Redesigning a Small Helical Binder for a Bacterial Peroxiredoxin, One Trial at a Time

The target is a thioredoxin-dependent peroxiredoxin from the Chryseobacterium group, and the sequence used may be one domain of it. Peroxiredoxins are enzymes that break down peroxides using a reactive cysteine.

Target sequence: MIDQVKGKMIGDKIDNFNAKDHLGNTFSLSKENKKLVIVFIRGQWCPYCNKYIETLQNLSPELKSKNAKLVIISPEKPEFIEKTISKTKTDYTVLYDEGYKIAEAFDVLYTPDSETLNFYNSKLKEDFSNSRSDNSGRLPVSATFILNENKEITWRHFDTDYKKRASIEDIVKNLN

The binder is a minibinder of 63 residues.

Starting design: NQGDYEGLGLSPEEERLLDEYDRLMEEAFHAFVRANGPDSAEQEAIFARIQEVQDEFYEARRQ

Predicted starting complex, target first:
């Protein structure tokens, strides 16, 4: 049940992970020396996610001034991430969360109920059933986390309602 | 509308289009549940309209 997923808490340290972006470039959490804004999305099929990514472009000056980097975490394979980029025009890093390991590390991974899964498969077809690591139907909660340089969570926005996202203002305030 | 959006940075036009998308998705879900199974002509018509709204939504962002 999505209500049983709580997310990692402020103060928790995130274990290292490695993941590739849609171009095959490797991101390694342990090698990153900047503060990080970690943003989970559901997929290229989600208009709320796509709009939010576009709005996140407004953070670019503040990210630079505060020596921070924003990374988007998608459950979808590289070819579907390319659709996210096409729809949003983002130049932020979008990582393929292969095996859902990043969503598990942040404790944001859930399985939708069977009626929802059946509906998604019917409507989205191969865009849902063939777009991710497996056909389990698992999705991340659309959460945002801020990590310090020691990979500890310093702030989070966690809401199971994917229409409710961290505001730009709140992110800026909590980047220092 | 039933969509309480937060943090998305929507323009009034984008909000209107997402409200329509929400209504159509709910209608499509209810039609899917009533059919207890795969697509019917009714479901396909609703999905086609959803696609039109999504296309319009992404075009609105370009203005």
């Amino acid at each position: 049940m999505i209500d049983q997923v709580k997310g990692k808490m402020i103060g928790d340290k995130i274990d290292n992970f490695n993941a590739k972006d849609h171009l095959g470039n490797t991101f390694s959490l342990s090698k990153e020396n900047k503060k990080l804004v970690i943003v989970f999305i559901r997929g290229q099929w989600c208009p709320y996610c796509n709009k939010y990514i576009e709005t996140l472009q407004n953070l670019s000056p503040e990210l630079k001034s505060k020596n921070a980097k924003l990374v988007i975490i998608s459950p979808e394979k590289p070819e579907f991430i390319e659709k996210t980029i096409s729809k949003t025009k983002t130049d932020y890093t979008v990582l393929y969360d292969e095996g859902y390991k990043i969503a598990e590390a942040f404790d944001v991974l859930y399985t939708p109920d069977s009626e929802t899964l059946n509906f998604y498969n019917s409507k989205l077809k191969e865009d849902f059933s063939n777009s991710r690591s497996d056909n389990s139907g698992r999705l991340p909660v659309s959460a945002t986390f801020i990590l310090n340089e020691n990979k500890e969570i310093t702030w989070r926005h966690f809401d199971t309602d994917y229409k409710k996202r961290a505001s730009i203002e709140d992110i800026v305030k909590n980047l220092n | 509308n039933q969509g309480d959006y937060e943090g998305l940075g929507l323009s009034p036009e984008e909000e209107r289009l997402l409200d329509e998308y929400d209504r159509l998705m709910e209608e499509a879900f209810h039609a899917f549940v009533r059919a207890n199974g795969p697509d019917s002509a009714e479901q396909e018509a609703i999905f086609a309209r959803i696609q039109e709204v999504q296309d319009e939504f992404y075009e609105a962002r370009r203005q």

Every structure, gain, loss and tie described below is a computational estimate, not a laboratory measurement.

In the starting model, the binder meets the target through a leading loop and two helices. In the loop, Y5 rests against the target's Y48 and K163, L8 sits among Y48, Y52 and R165, and L10 lies against K51. The backbones of E6, L8 and G9 add hydrogen bonds to the target. On the first helix, E14 pairs with K51, L18 and Y21 cover P47 and Y48, and D22 reaches Y48 and K163. Farther along, M25, A28, F29 and F32 line up near F119. On the second helix, F47 and I50 contact K123, F57 covers P47 and K51, Y58 bonds to N50, and R61 pairs with E54. Each trial below changes one or two residues of the parent, the best design so far, and a replacement is kept only if the new design ranks better.

Trial 1 tested D22F/A28G. In the parent, here the starting design, D22 made a hydrogen bond to Y48 and a salt bridge with K163, while the small A28 touched F119. The pair ranked far worse, so the parent stayed. F22 still lay against Y48 and K163 and also reached Y162, but an aromatic ring cannot replace a negative charge beside a lysine, which is a likely part of the loss. G28 kept only a faint contact with F119, and the two effects cannot be separated.

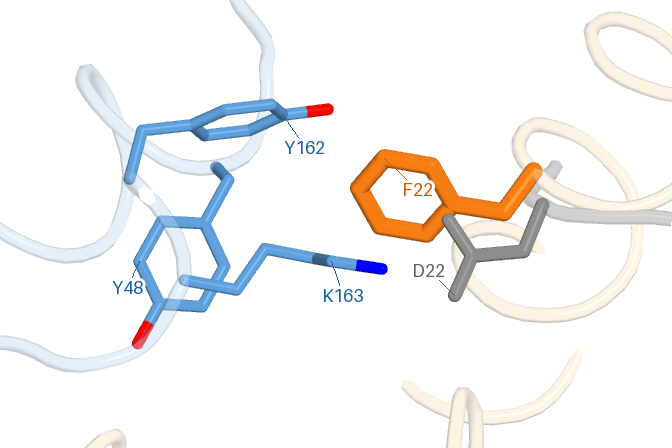
Close-up of D22F with the target's Y48, Y162 and K163; the old side chain is gray, the new one orange and the target's residues blue. The close-ups each come from a single predicted structure, whose polar contacts are dashed; the text follows the consensus of the predictions, so the two can differ.

Trial 2 combined L8R/F57L. L8 is a loop residue nestled among Y48, Y52 and R165, with its backbone bonded to T55; F57, on the second helix, covered P47 and K51. The combination was predicted to be strongly deleterious, and the parent was kept. The binder shifted on the target, R8 held only a slight contact with T55, and L57 touched K51 but no longer P47. Putting a positive charge near R165 probably did not help, though the shift and the second replacement blur the cause.

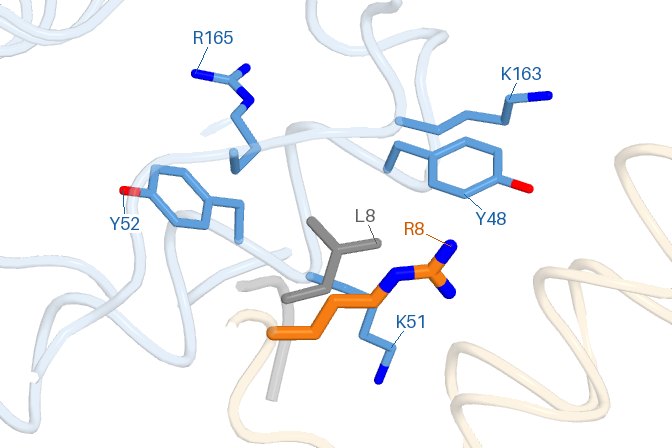
Close-up of L8R with the target's Y48, K51, Y52, K163 and R165.

Trial 3 made a single replacement, F29Y. F29 is on the first helix, against the target's E115 and F119, and tyrosine adds a hydroxyl to the same ring. The prediction came out level with the parent, which stayed in place. Y29 kept both neighbours and gained a hydrogen bond to E115. That bond may simply have been offset by the cost of taking a polar group out of water.

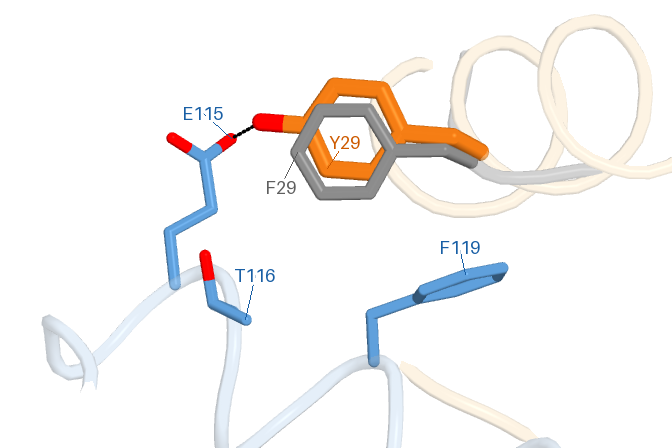
Close-up of F29Y with the target's E115, T116 and F119.

Trial 4 returned to the loop with L8N alone, swapping the greasy side chain among Y48, Y52 and R165 for a small polar one. It came out far behind in the prediction, and the parent was unchanged. N8 kept only a weak contact with T55, and the neighbouring Y5 lost its hold on Y48 and K163. The likely reason is that this spot, beside two tyrosines, favors a nonpolar side chain.

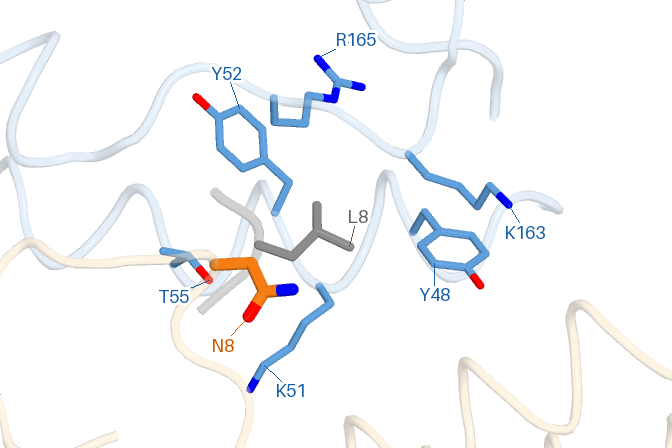
Close-up of L8N with the target's Y48, K51, Y52, T55, K163 and R165.

Trial 5 tested E14M. At the start of the first helix, E14 formed a salt bridge with K51, but it also sat close to E54, which carries the same negative charge. Methionine would remove both the attraction and the repulsion. The design ranked far lower, and the parent carried on. M14 still touched K51, without the salt bridge. The lost attraction probably mattered more than the relief from E54.

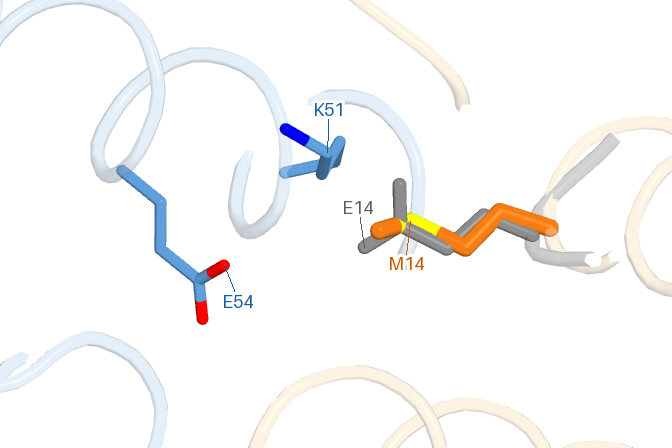
Close-up of E14M with the target's K51 and E54.

Trial 6 tested G9Q. G9 has no side chain to offer; its contribution in the loop was a backbone hydrogen bond to K51. The replacement was predicted to be neutral, so the parent remained. Q9 touched T55 and bonded to N58, while the bond to K51 disappeared. The new contacts may roughly have paid for the old one.

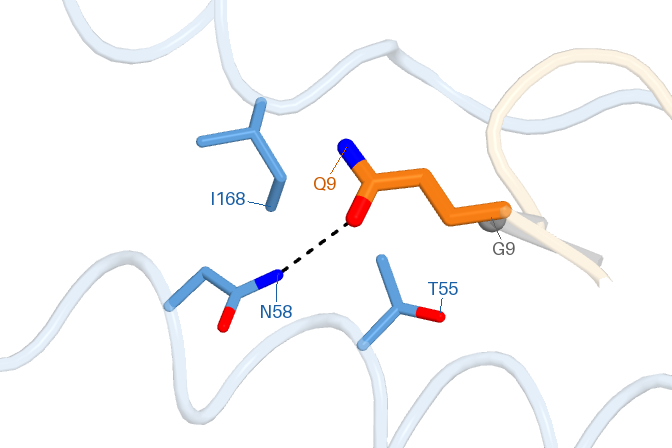
Close-up of G9Q with the target's T55, N58 and I168.

Trial 7 joined Y5D/F47H. Y5 lay against Y48 and K163 from the loop, and F47, on the second helix, touched F119 and K123. Together the replacements ranked far worse, and neither was kept. D5 had no steady contact with the target, and H47 kept K123 but lost F119. Two aromatic contacts were weakened at once, a plausible cause, but the trial cannot say which counted more.

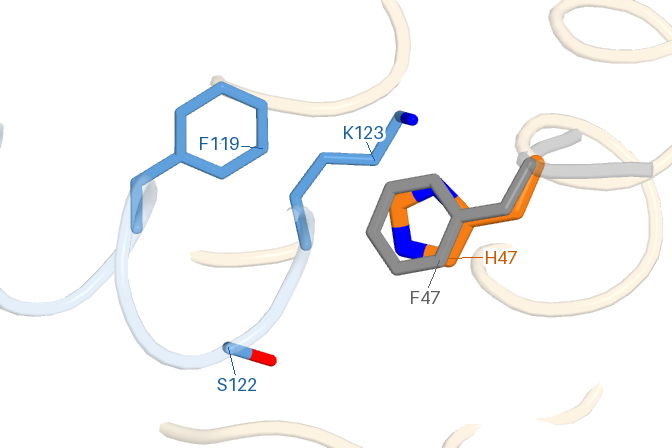
Close-up of F47H with the target's F119, S122 and K123.

Trial 8 tested L10M, trading one nonpolar side chain for a longer, more flexible one at a loop position against K51. It ranked worse, though not drastically, and the parent stayed. M10 still touched K51, while backbone hydrogen bonds from E6 to K163 and from G9 to K51 were lost. The contacts offer no clear reason why so mild a change should cost anything.

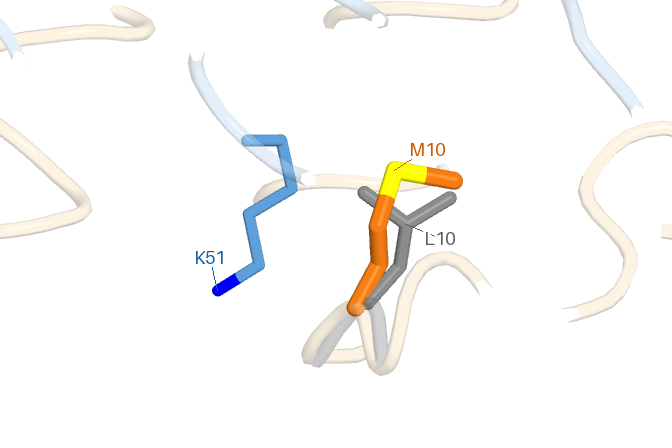
Close-up of L10M with the target's K51.

Trial 9 tested I50A. I50, on the second helix, placed a greasy side chain against the charged K123, and alanine would cut it back to a stub. The design came out ahead in the prediction and became the new parent, so A50 was carried forward. A50 itself touched nothing steadily, but K123 now formed salt bridges with D39 and E44 and a hydrogen bond with Q43. A likely reading is that a lysine is better served by acidic and polar partners than by isoleucine.

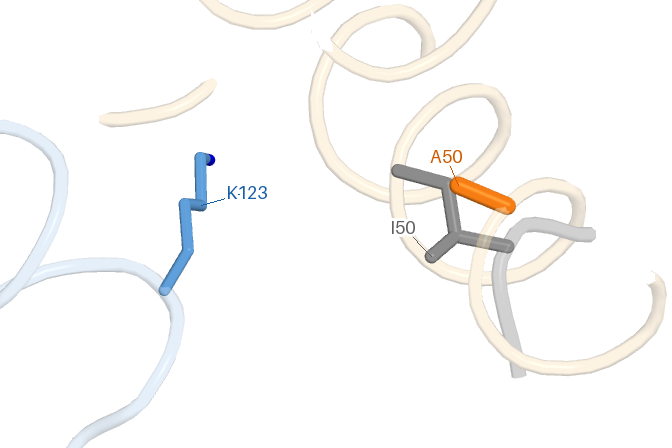
Close-up of I50A with the target's K123.

Trial 10, built on that parent, combined E44R/R61M. E44 now held a salt bridge with K123, and R61, near the end of the second helix, paired with E54 and bonded to the backbone of K87. The result was a tie, and the parent did not change. R44 made no steady contact, and D39 also lost its salt bridge with K123. M61 lay against K51 and E54. Losing charge pairs at both sites might have been expected to hurt, and the contacts do not show what made up for it.

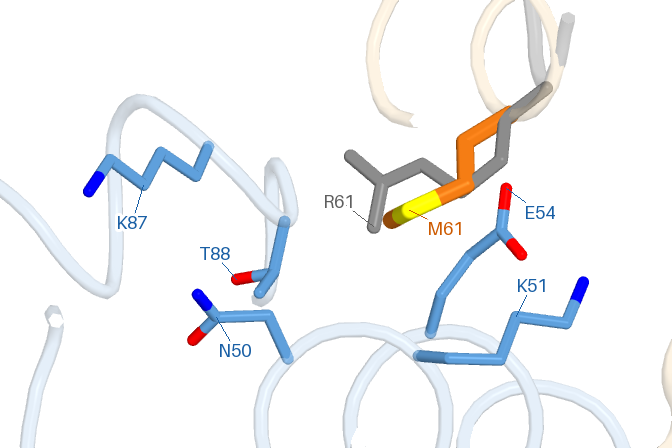
Close-up of R61M with the target's N50, K51, E54, K87 and T88.

Trial 11 tried R61Y/R62T. R61 had the same partners as before, and R62 had no steady contact. The pair ranked level with the parent, which was retained. Y61 touched K51 and E54 and bonded to the backbone of K51, while T62 only grazed E54. The new contacts of Y61 may have stood in for the lost salt bridge.

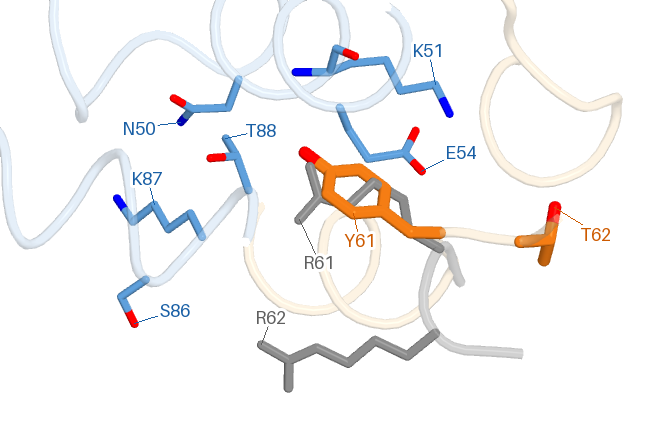
Close-up of R61Y and R62T with the target's N50, K51, E54, S86, K87 and T88.

Trial 12 went back to the loop with G9N. In this parent, G9 made only slight contact with K51 and T55. The prediction showed no meaningful change, and glycine stayed. N9 rested against T55, apparently too small a gain to register.

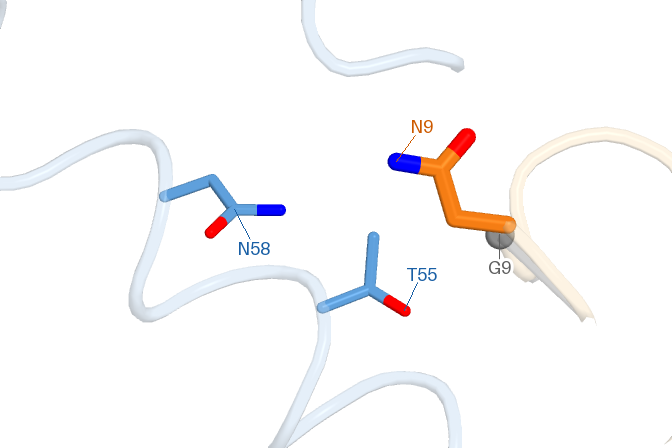
Close-up of G9N with the target's T55 and N58.

Trial 13 paired E15Y/R61M. E15, on the first helix, had no steady contact with the target; R61 still held E54 and the backbone of K87. This design ranked better, so Y15 and M61 both joined the parent. Y15 still made no steady contact, while M61 lay against K51 and E54, giving up the salt bridge. The contacts do not explain the gain, and the credit cannot be divided: the same change at 61 had only tied when it came with E44R.

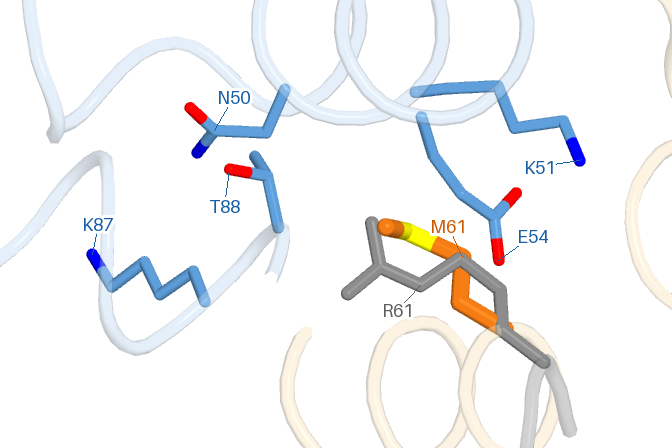
Close-up of R61M with the target's N50, K51, E54, K87 and T88.

Trial 14 tested F57Q/M61W. F57 covered P47 and K51, and M61 touched K51 and E54. The pair ranked far lower, and the parent held. W61 gathered more neighbours, touching N50, K51, E54 and T88 and bonding to E54, but Q57 was left with a faint contact to P47. Losing the aromatic ring at 57 is a reasonable suspect, though the tryptophan may share the blame.

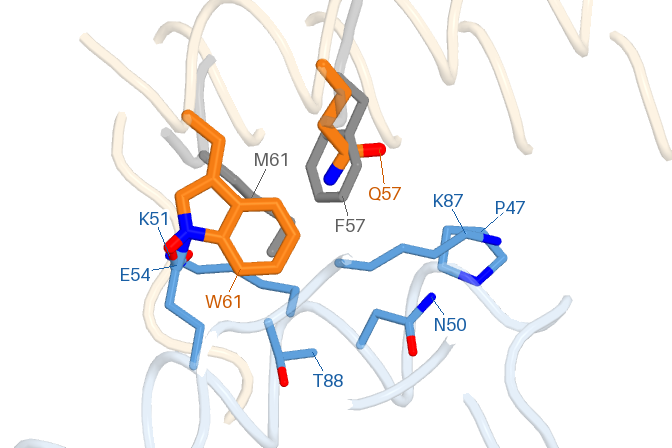
Close-up of M61W and F57Q with the target's P47, N50, K51, E54, K87 and T88.

Trial 15 tested Q54A/M61I. Q54, on the second helix, made only slight contact with W45 and P47. The outcome was neutral, and the parent was kept. A54 touched nothing steadily, and I61 held the same two neighbours as M61, K51 and E54, which fits the lack of change.

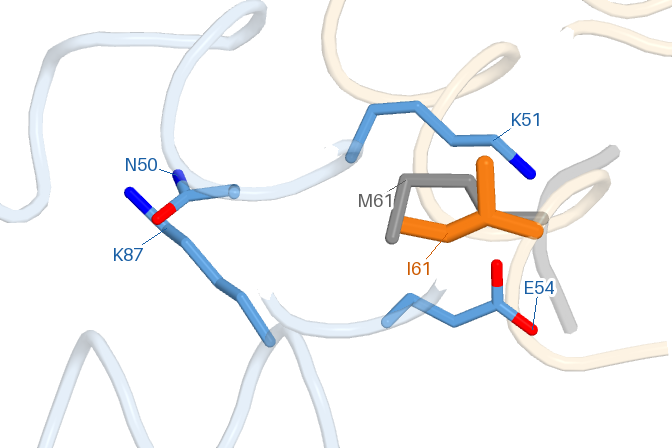
Close-up of M61I with the target's N50, K51, E54 and K87.

Trial 16 tested Y21F, which removes only the hydroxyl from a first-helix ring resting on P47 and Y48. It ranked about the same, so Y21 stayed. F21 kept both neighbours, which suggests that the ring does most of the work here.

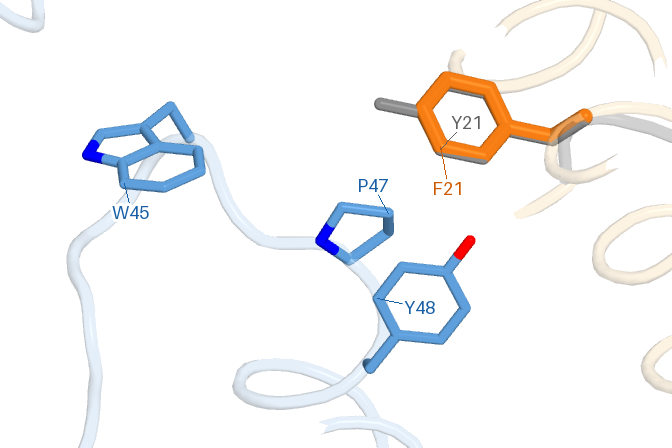
Close-up of Y21F with the target's W45, P47 and Y48.

The best design overall is therefore the parent from trial 13, which carries I50A, E15Y and R61M and is predicted to rank better than the starting design.

Final design: NQGDYEGLGLSPEEYRLLDEYDRLMEEAFHAFVRANGPDSAEQEAIFARAQEVQDEFYEAMRQ

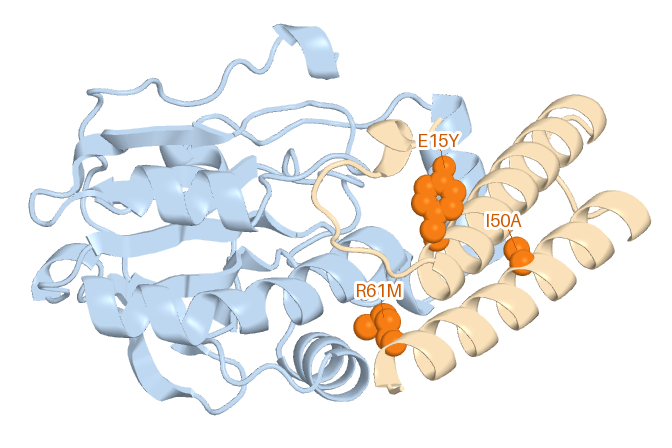
The whole final complex, with the target in pale blue, the binder in pale orange and the side chains that differ from the start as orange spheres.

Taken together, the predictions favor a binder that keeps a nonpolar side chain at position 8, against Y48, Y52 and R165, since both polar versions fell far behind, one of them on its own. They favor an acid at 14 to pair with K51, and leucine rather than methionine at 10. At 21 and 29 an aromatic ring is wanted, with or without a hydroxyl. Around K123, a small residue at 50 is favored, leaving room for polar and acidic neighbours, although losing the acid at 44 was tolerated in a combined trial. Position 9 accepts glycine, asparagine or glutamine, and position 61 accepts several side chains against K51 and E54, so neither offers an easy gain. Other lessons are less certain because replacements came together: keeping D22 near K163, and aromatic residues at 5, 47 and 57, looks prudent. What to avoid most clearly is a polar residue at 8 or the loss of the negative charge at 14.